# Editing an antibody against a phage PEGA domain-containing protein

Our target is a PEGA domain-containing protein from an unclassified Caudoviricetes phage, and the sequence may represent just one of its domains. The binder was an antibody Fv, with a heavy chain (HC) and a light chain (LC), each numbered sequentially.

The target sequence: MLLQILPNPGGDPETFDLTFNVTDADGAVEGASVTVDNKTCTTGSAGCCTIKGVAKGEQTVVVSKTGYNDYSSSITVSANDTVSVVLTKG

The starting Fv: VH: QVQLVQSGAEVKKPGSSVKVSCKASGGTLNDYIVSWVRQAPGQGLEWMGSIIPIRGTTNYAQKFQGRVTITADESTSTAYMELSSLRSEDTAVYYCARGYDGSLSHWGQGTLVTVSS VL: DIQMTQSPSSVSASVGDRVTITCRASQGKDVLFNWYQQKPGKAPKLLIYADTLLDSGVPSRFSGSGSGTDFTLTISSLQPEDFATYYCQQSNLPLTFGQGTKVEIK

The site lay mostly on strands, at target Asp17, Thr19, Gly31, Cys41 to Gly44, Cys48 to Thr50, Lys52 and Gly53, with loops contributing Glu30, Ser45 and Ala46. Many of these side chains are small, which can bring a binder close to the target's backbone. At the start, the antibody met this surface with CDR-H3, CDR-L1, CDR-L2 and a framework residue, LC Tyr49.

Every structure and binding change you will meet here came from a model's prediction, and none was measured. A script chose the edits, and each candidate was made from the running best and compared with it. Antibody residues carry HC or LC; the others belong to the target.

## 1. HC Tyr100 to Ser

We began in CDR-H3, where HC Tyr100 to Ser was predicted to be very harmful. The tyrosine had rested against target Gly31 and Thr42, and with serine the model could not place the antibody reliably. Glycine leaves a flat patch that a ring can cover, and serine was probably too short to do that job.

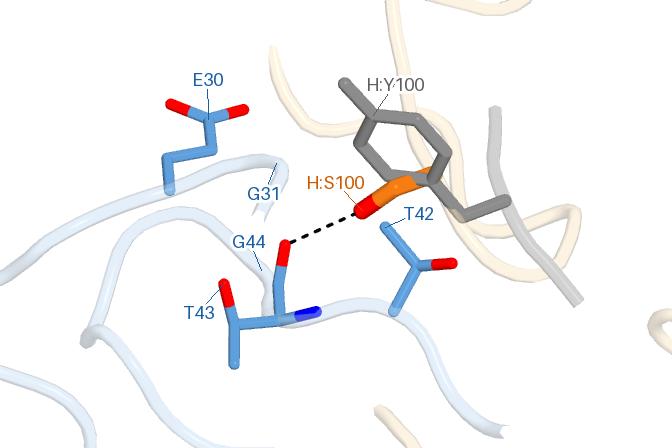
HC Tyr100 to Ser beside target Glu30, Gly31 and Thr42 to Gly44, with the old side chain gray, the new one orange and target residues blue, as in all the close-ups. Here and below, any dashes link polar atoms that lie close in one sampled model; only those that persist from model to model count as bonds in the text.

## 2. HC Ile33 to Asp

HC Ile33 to Asp, in CDR-H1, was predicted to stabilize the complex. Neither residue made lasting contact with the target, so the contacts did not explain the gain. Trading a hydrophobic side chain for an acid may have influenced the neighboring loops, but that is a guess. This candidate became the running best.

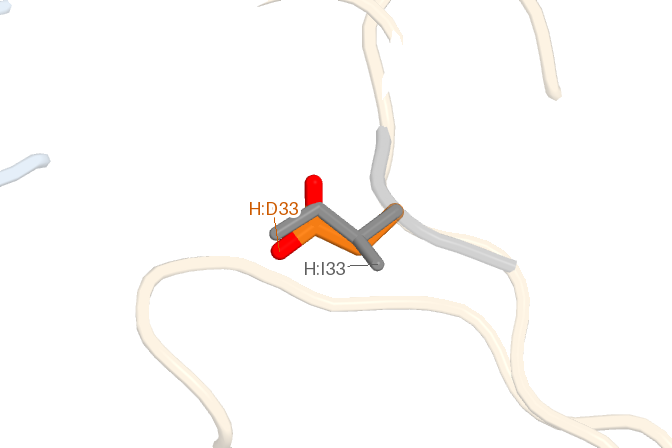
HC Ile33 to Asp, with no target residue near enough to draw.

## 3. LC Leu53 to Phe and LC Leu54 to Phe

This candidate combined LC Leu53 to Phe with LC Leu54 to Phe in CDR-L2, and it was expected to be a much weaker binder. At LC position 53, the ring kept leucine's contacts with target Cys48 and Cys49 and added Thr19. At LC position 54, it grazed Ser45 as well as Ala46.

Elsewhere, though, LC Tyr49 no longer lay against Cys48, nor LC Ser56 against Ser45. The added bulk may have pushed the loop out of its fit, although we cannot blame either edit alone.

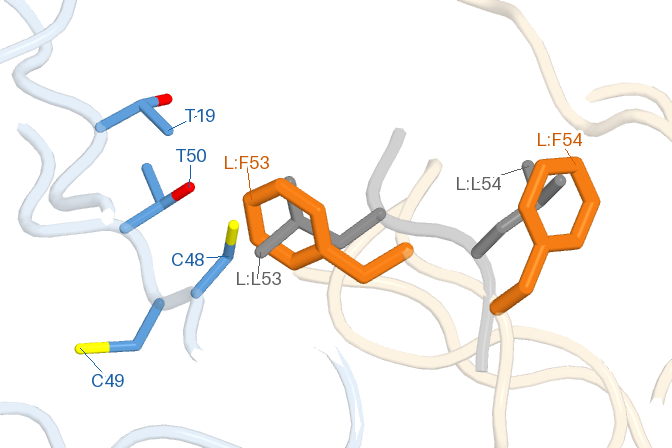
LC Leu53 to Phe and LC Leu54 to Phe, with target Thr19, Cys48, Cys49 and Thr50.

## 4. HC Tyr100 to Ser

HC Tyr100 to Ser, now alongside HC Asp33, was predicted to destabilize the complex. This time we had a structure to read: serine still touched target Thr42 but no longer reached Gly31. That suggested the ring was useful because it spanned the two.

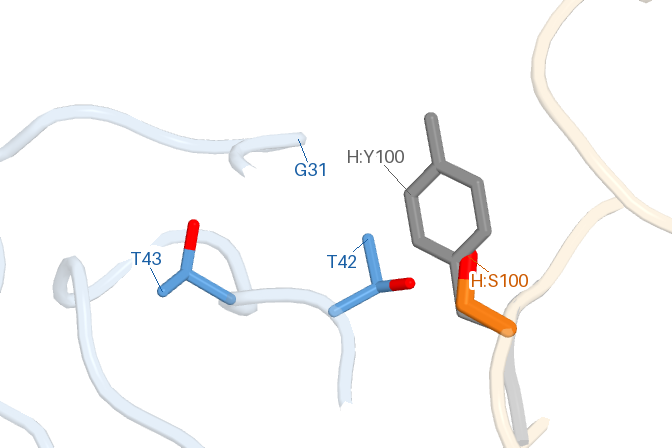
HC Tyr100 to Ser, with target Gly31, Thr42 and Thr43.

## 5. LC Ala50 to Ile

In CDR-L2, LC Ala50 to Ile was predicted to be harmful. Alanine had only brushed target Thr50, whereas isoleucine pressed against Cys49 and Thr50, and HC Asp101 gained a hydrogen bond to Thr42.

Now look at CDR-L1. LC Asp30 moved away from Asp17, a potentially repulsive neighbor, but it also lost contact with Lys52, and the backbone of LC Val31 lost its hydrogen bond to that lysine. The branched side chain seemed to act as a wedge, gaining local contact at the expense of the hold on Lys52.

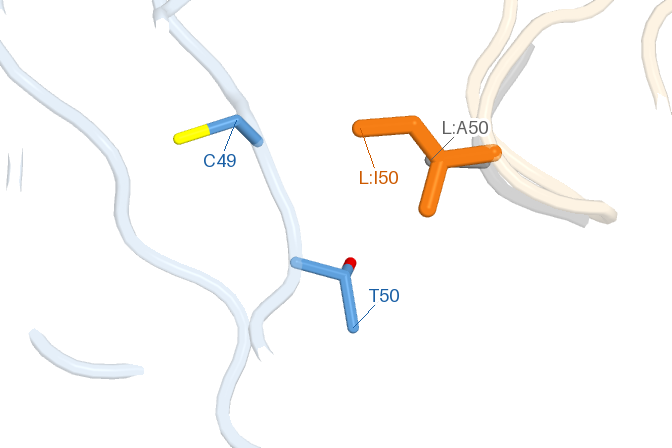
LC Ala50 to Ile, with target Cys49 and Thr50.

## 6. LC Ser56 to Thr

LC Ser56 to Thr, at the end of CDR-L2, was predicted to be harmless, with no real gain either. Serine had sat against target Ser45 and hydrogen-bonded to it through its own backbone. Threonine, another small hydroxyl-bearing residue, also bonded to Ser45, which plausibly explains the tie. The running best kept its serine.

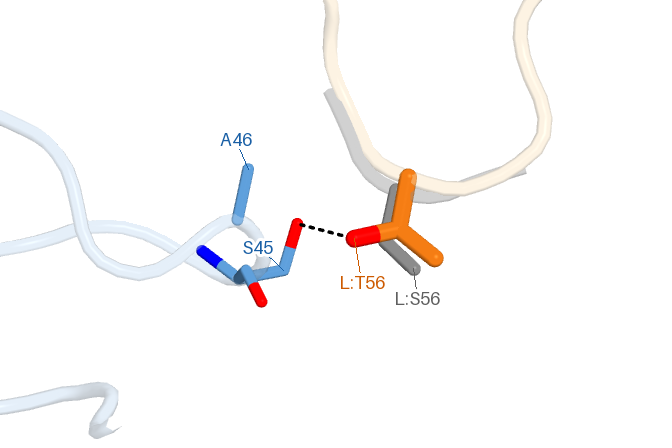
LC Ser56 to Thr, with target Ser45 and Ala46.

## 7. LC Tyr49 to Arg

With the framework edit LC Tyr49 to Arg, the candidate was expected to be a stronger binder. Tyrosine had lain against target Gly44 and Cys48 and hydrogen-bonded to their backbones. Arginine gave up that packing, kept a bond to the backbone of Cys48 and reached the backbone of Thr42 in place of Gly44.

Why might that help? Arginine carries a fan of hydrogen-bond donors on a flexible arm, a good match for exposed backbone carbonyls. LC Arg49 joined HC Asp33 in the running best.

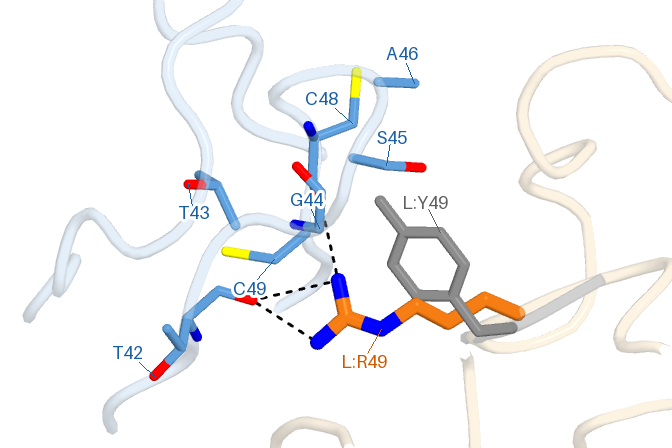
LC Tyr49 to Arg, with target Thr42 to Ala46, Cys48 and Cys49.

## 8. HC Tyr100 to Ser

On this new background, HC Tyr100 to Ser was predicted to be harmful. Serine again kept target Thr42 and lost Gly31. Although LC Arg49 now also engaged Thr42, the ring's coverage apparently still mattered.

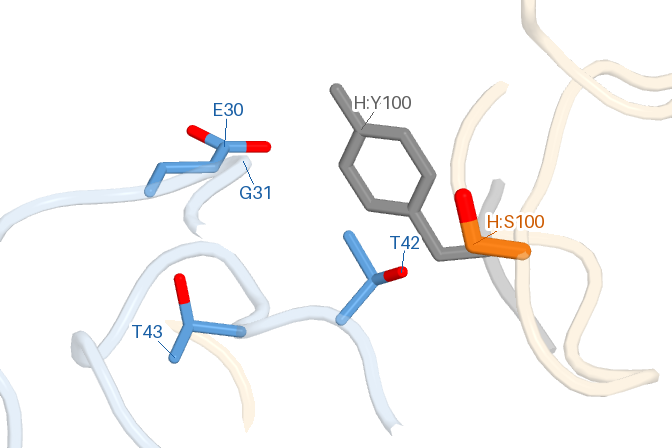
HC Tyr100 to Ser, with target Glu30, Gly31, Thr42 and Thr43.

## 9. LC Val31 to Gln

Over in CDR-L1, LC Val31 to Gln was predicted to destabilize the complex. The hydrogen bond from this residue's backbone to target Lys52 survived, and LC Asp30 was no longer near the similarly charged Asp17, which should, if anything, have been a relief. So the contacts did not account for the loss. Perhaps a branched hydrophobic residue supported the loop better than a flexible polar one.

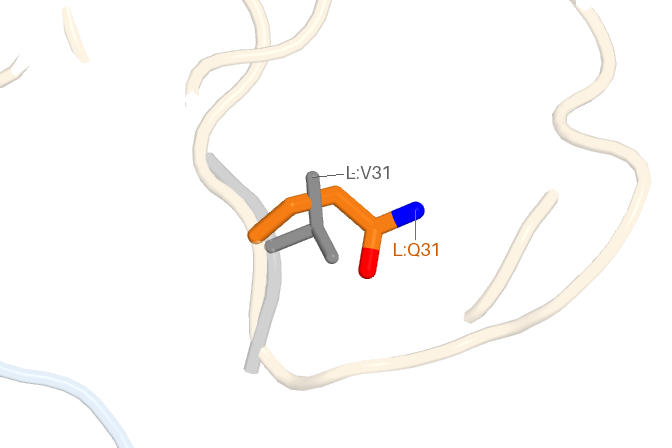
LC Val31 to Gln, with no target residue within drawing range.

## 10. LC Arg49 to Glu and LC Asp51 to Lys

Together, LC Arg49 to Glu and LC Asp51 to Lys were predicted to destabilize the complex severely. The arginine had bonded to the backbones of target Thr42 and Cys48, and the aspartate, in CDR-L2, had formed a salt bridge with Lys52. With the charges reversed, no dependable binding arrangement emerged.

Chemistry offers a possible reason for each edit: glutamate cannot normally donate hydrogen bonds to carbonyls, and lysine would repel Lys52. This candidate could not separate the two.

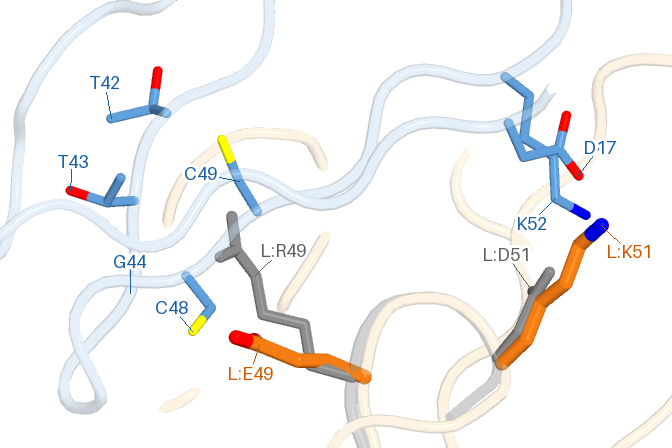
LC Arg49 to Glu and LC Asp51 to Lys, laid onto the earlier design's pose, with target Asp17, Thr42 to Gly44, Cys48, Cys49 and Lys52.

## 11. HC Asp101 to Asn

HC Asp101 to Asn, in CDR-H3, was expected to give a far weaker binder. Aspartate had nestled against target Cys41 and Thr42 and hydrogen-bonded to the Thr42 backbone. Asparagine has nearly the same shape, yet the model found no convincing way to dock it. I would infer that the carboxylate itself mattered, perhaps as a stronger acceptor for a backbone NH.

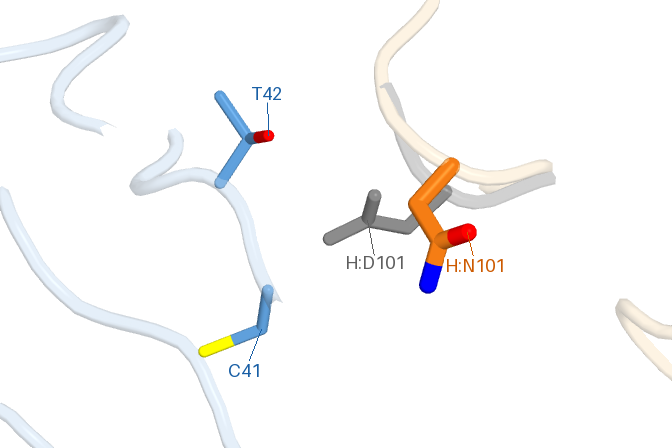
HC Asp101 to Asn, laid onto the earlier design's pose, with target Cys41 and Thr42.

## 12. LC Leu53 to Pro

The prediction for LC Leu53 to Pro was that it would be harmful. Leucine had covered target Cys48 and Cys49, while proline merely skimmed Ala46, and the salt bridge from LC Asp51 to Lys52 disappeared too. Proline has little reach and constrains the backbone, so it probably both removed hydrophobic contact and bent CDR-L2.

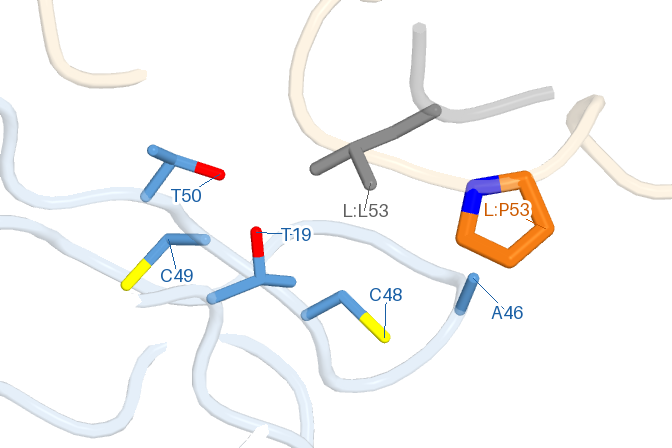
LC Leu53 to Pro, with target Thr19, Ala46, Cys48, Cys49 and Thr50.

## 13. HC Tyr100 to Lys

HC Tyr100 to Lys was predicted to be strongly destabilizing to the complex. Where tyrosine had spanned target Gly31 and Thr42, lysine left us without a trustworthy structure. You might have expected some attraction to nearby Glu30, but length and charge were apparently no substitute for a broad, flat ring.

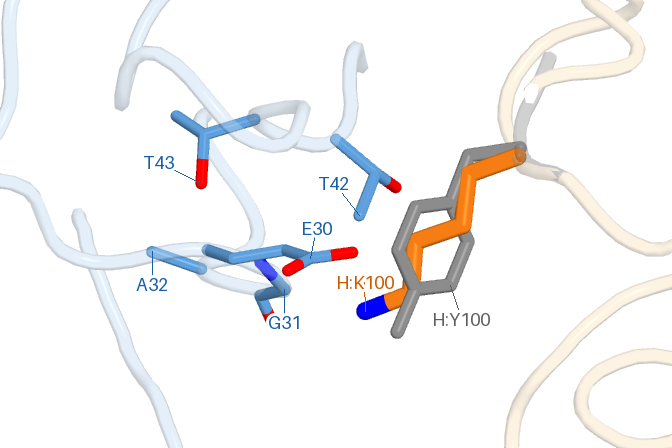
HC Tyr100 to Lys, laid onto the earlier design's pose, with target Glu30, Gly31, Ala32, Thr42 and Thr43.

## 14. LC Val31 to Ile and LC Ser56 to Lys

Pairing LC Val31 to Ile with LC Ser56 to Lys was predicted to be helpful. Isoleucine preserved the backbone hydrogen bond to target Lys52 and, unlike glutamine, retained valine's branched, hydrophobic character. In the running best, LC Ser56 had by now only a faint contact with Ser45. Lysine lay against that residue and bonded to it through its own backbone.

The visible change was at Ser45, but neither edit was tried alone, so the credit belongs to the pair. Both were carried into the running best.

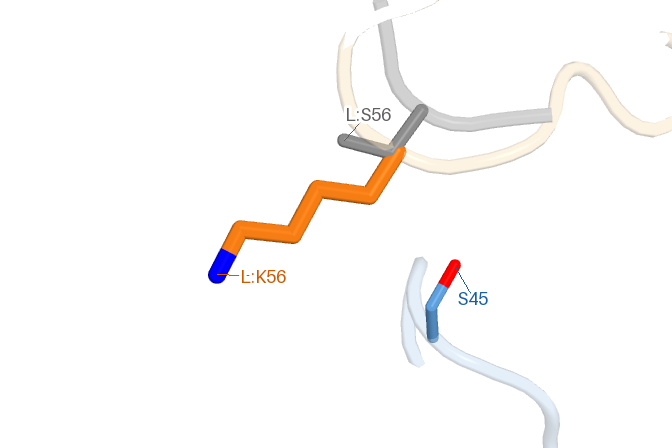
LC Ser56 to Lys, with target Ser45.

## 15. LC Asp55 to His

Next door in CDR-L2, LC Asp55 to His was predicted to be highly harmful. Aspartate had hydrogen-bonded to target Ser45, and with histidine the model could not settle on a bound position. A compact carboxylate is a good partner for serine, and the bulkier, mostly neutral ring probably could not reproduce that geometry.

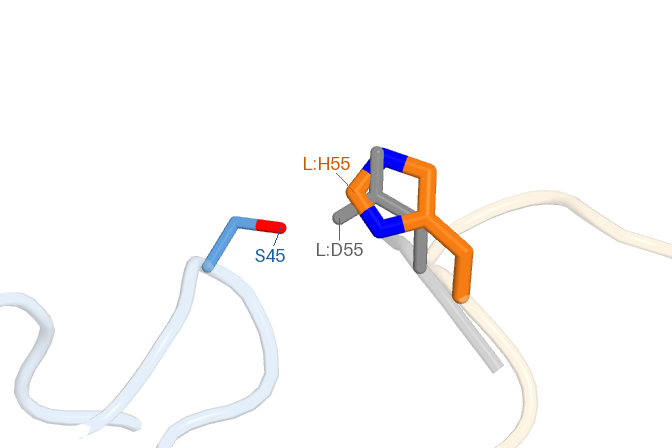
LC Asp55 to His, with target Ser45.

## 16. HC Tyr100 to His and LC Leu53 to Met

A candidate carrying HC Tyr100 to His and LC Leu53 to Met was expected to be a weaker binder. Histidine touched target Thr42 but lost Gly31, while methionine kept Cys48 and Cys49 and extended to Thr50. The missing Gly31 contact echoed the serine candidates, which makes the smaller ring a reasonable suspect, though methionine may have contributed.

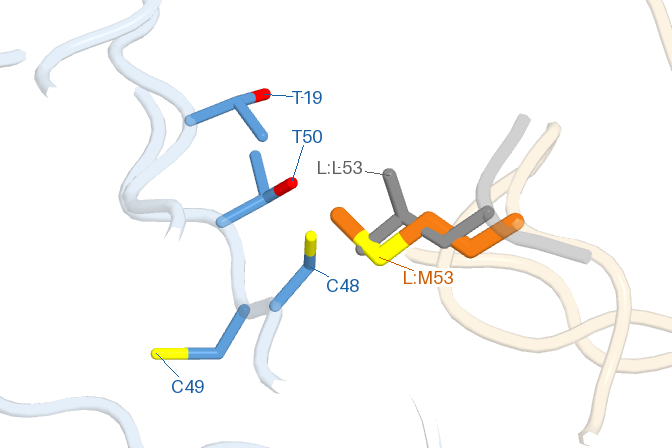
LC Leu53 to Met, with target Thr19, Cys48, Cys49 and Thr50.

## 17. HC Tyr32 to His

In CDR-H1, HC Tyr32 to His was predicted to be harmless, leaving things about level. Tyrosine had only just reached target Glu30, and histidine had no consistent partner on the target. That marginal contact seemed to count for little, and the running best was unchanged.

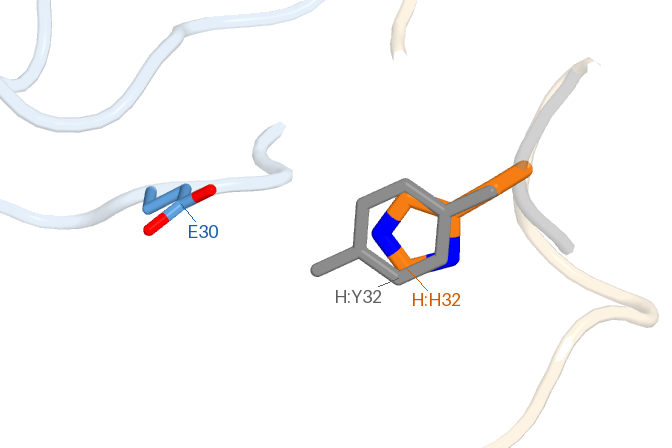
HC Tyr32 to His, with target Glu30.

## 18. HC Asp101 to Gly

HC Asp101 to Gly was predicted to destabilize the complex greatly. Aspartate had been touching target Cys41 and bonding to the backbone of Thr42, and without it the antibody's placement became uncertain. Glycine may also have loosened the loop, but the simplest reading, shared with asparagine, was that the carboxylate had gone.

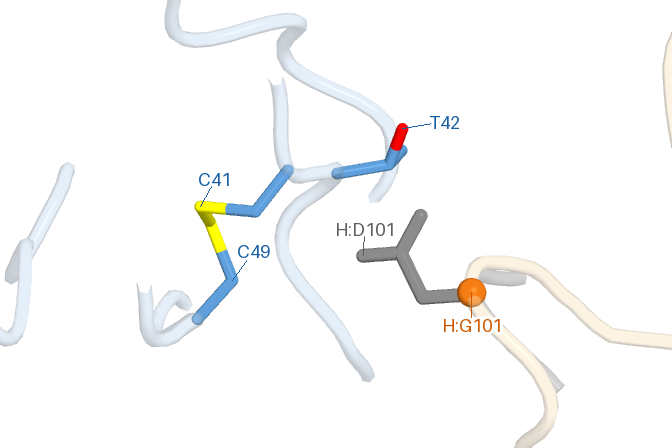
HC Asp101 to Gly, laid onto the earlier design's pose, with target Cys41, Thr42 and Cys49.

## What this target wants

The overall best was candidate 14, carrying HC Ile33 to Asp, LC Val31 to Ile, LC Tyr49 to Arg and LC Ser56 to Lys. Its interface was modelled with confidence, and it was expected to be a much stronger binder than the starting Fv.

Its sequence: VH: QVQLVQSGAEVKKPGSSVKVSCKASGGTLNDYDVSWVRQAPGQGLEWMGSIIPIRGTTNYAQKFQGRVTITADESTSTAYMELSSLRSEDTAVYYCARGYDGSLSHWGQGTLVTVSS VL: DIQMTQSPSSVSASVGDRVTITCRASQGKDILFNWYQQKPGKAPKLLIRADTLLDKGVPSRFSGSGSGTDFTLTISSLQPEDFATYYCQQSNLPLTFGQGTKVEIK

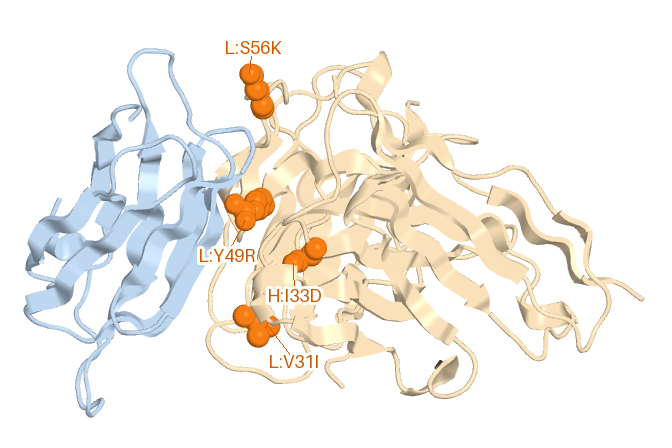
The whole final complex, with the target pale blue, the binder pale orange and side chains that differ from the start as orange spheres.

So what should you take away? On the heavy chain, the predictions favored a large, flat ring at HC Tyr100 to cover target Gly31 and Thr42, and a carboxylate at HC Asp101 for the Thr42 backbone. They also preferred aspartate to isoleucine at HC position 33, for reasons the contacts did not reveal.

On the light chain, they favored the long donor LC Arg49 for the backbones of Thr42 and Cys48, the moderately sized hydrophobe LC Leu53 over Cys48 and Cys49, and the acid LC Asp55 for Ser45. Target Lys52 was held by the salt bridge from LC Asp51, the backbone of LC Ile31, and contacts from LC Asp30 and LC Leu32. LC Ile31 and LC Lys56 were favored as a pair.

The predictions argued against losing the CDR-H3 ring or acid, replacing LC Asp55 with histidine, putting glutamine at LC position 31, or reversing the charges at LC positions 49 and 51 together. They also disfavored proline at LC position 53, and added bulk at LC position 50 or at 53 and 54 together. On this surface, extra contact in CDR-L2 did not appear to pay when it disturbed the hold on Lys52 or Ser45.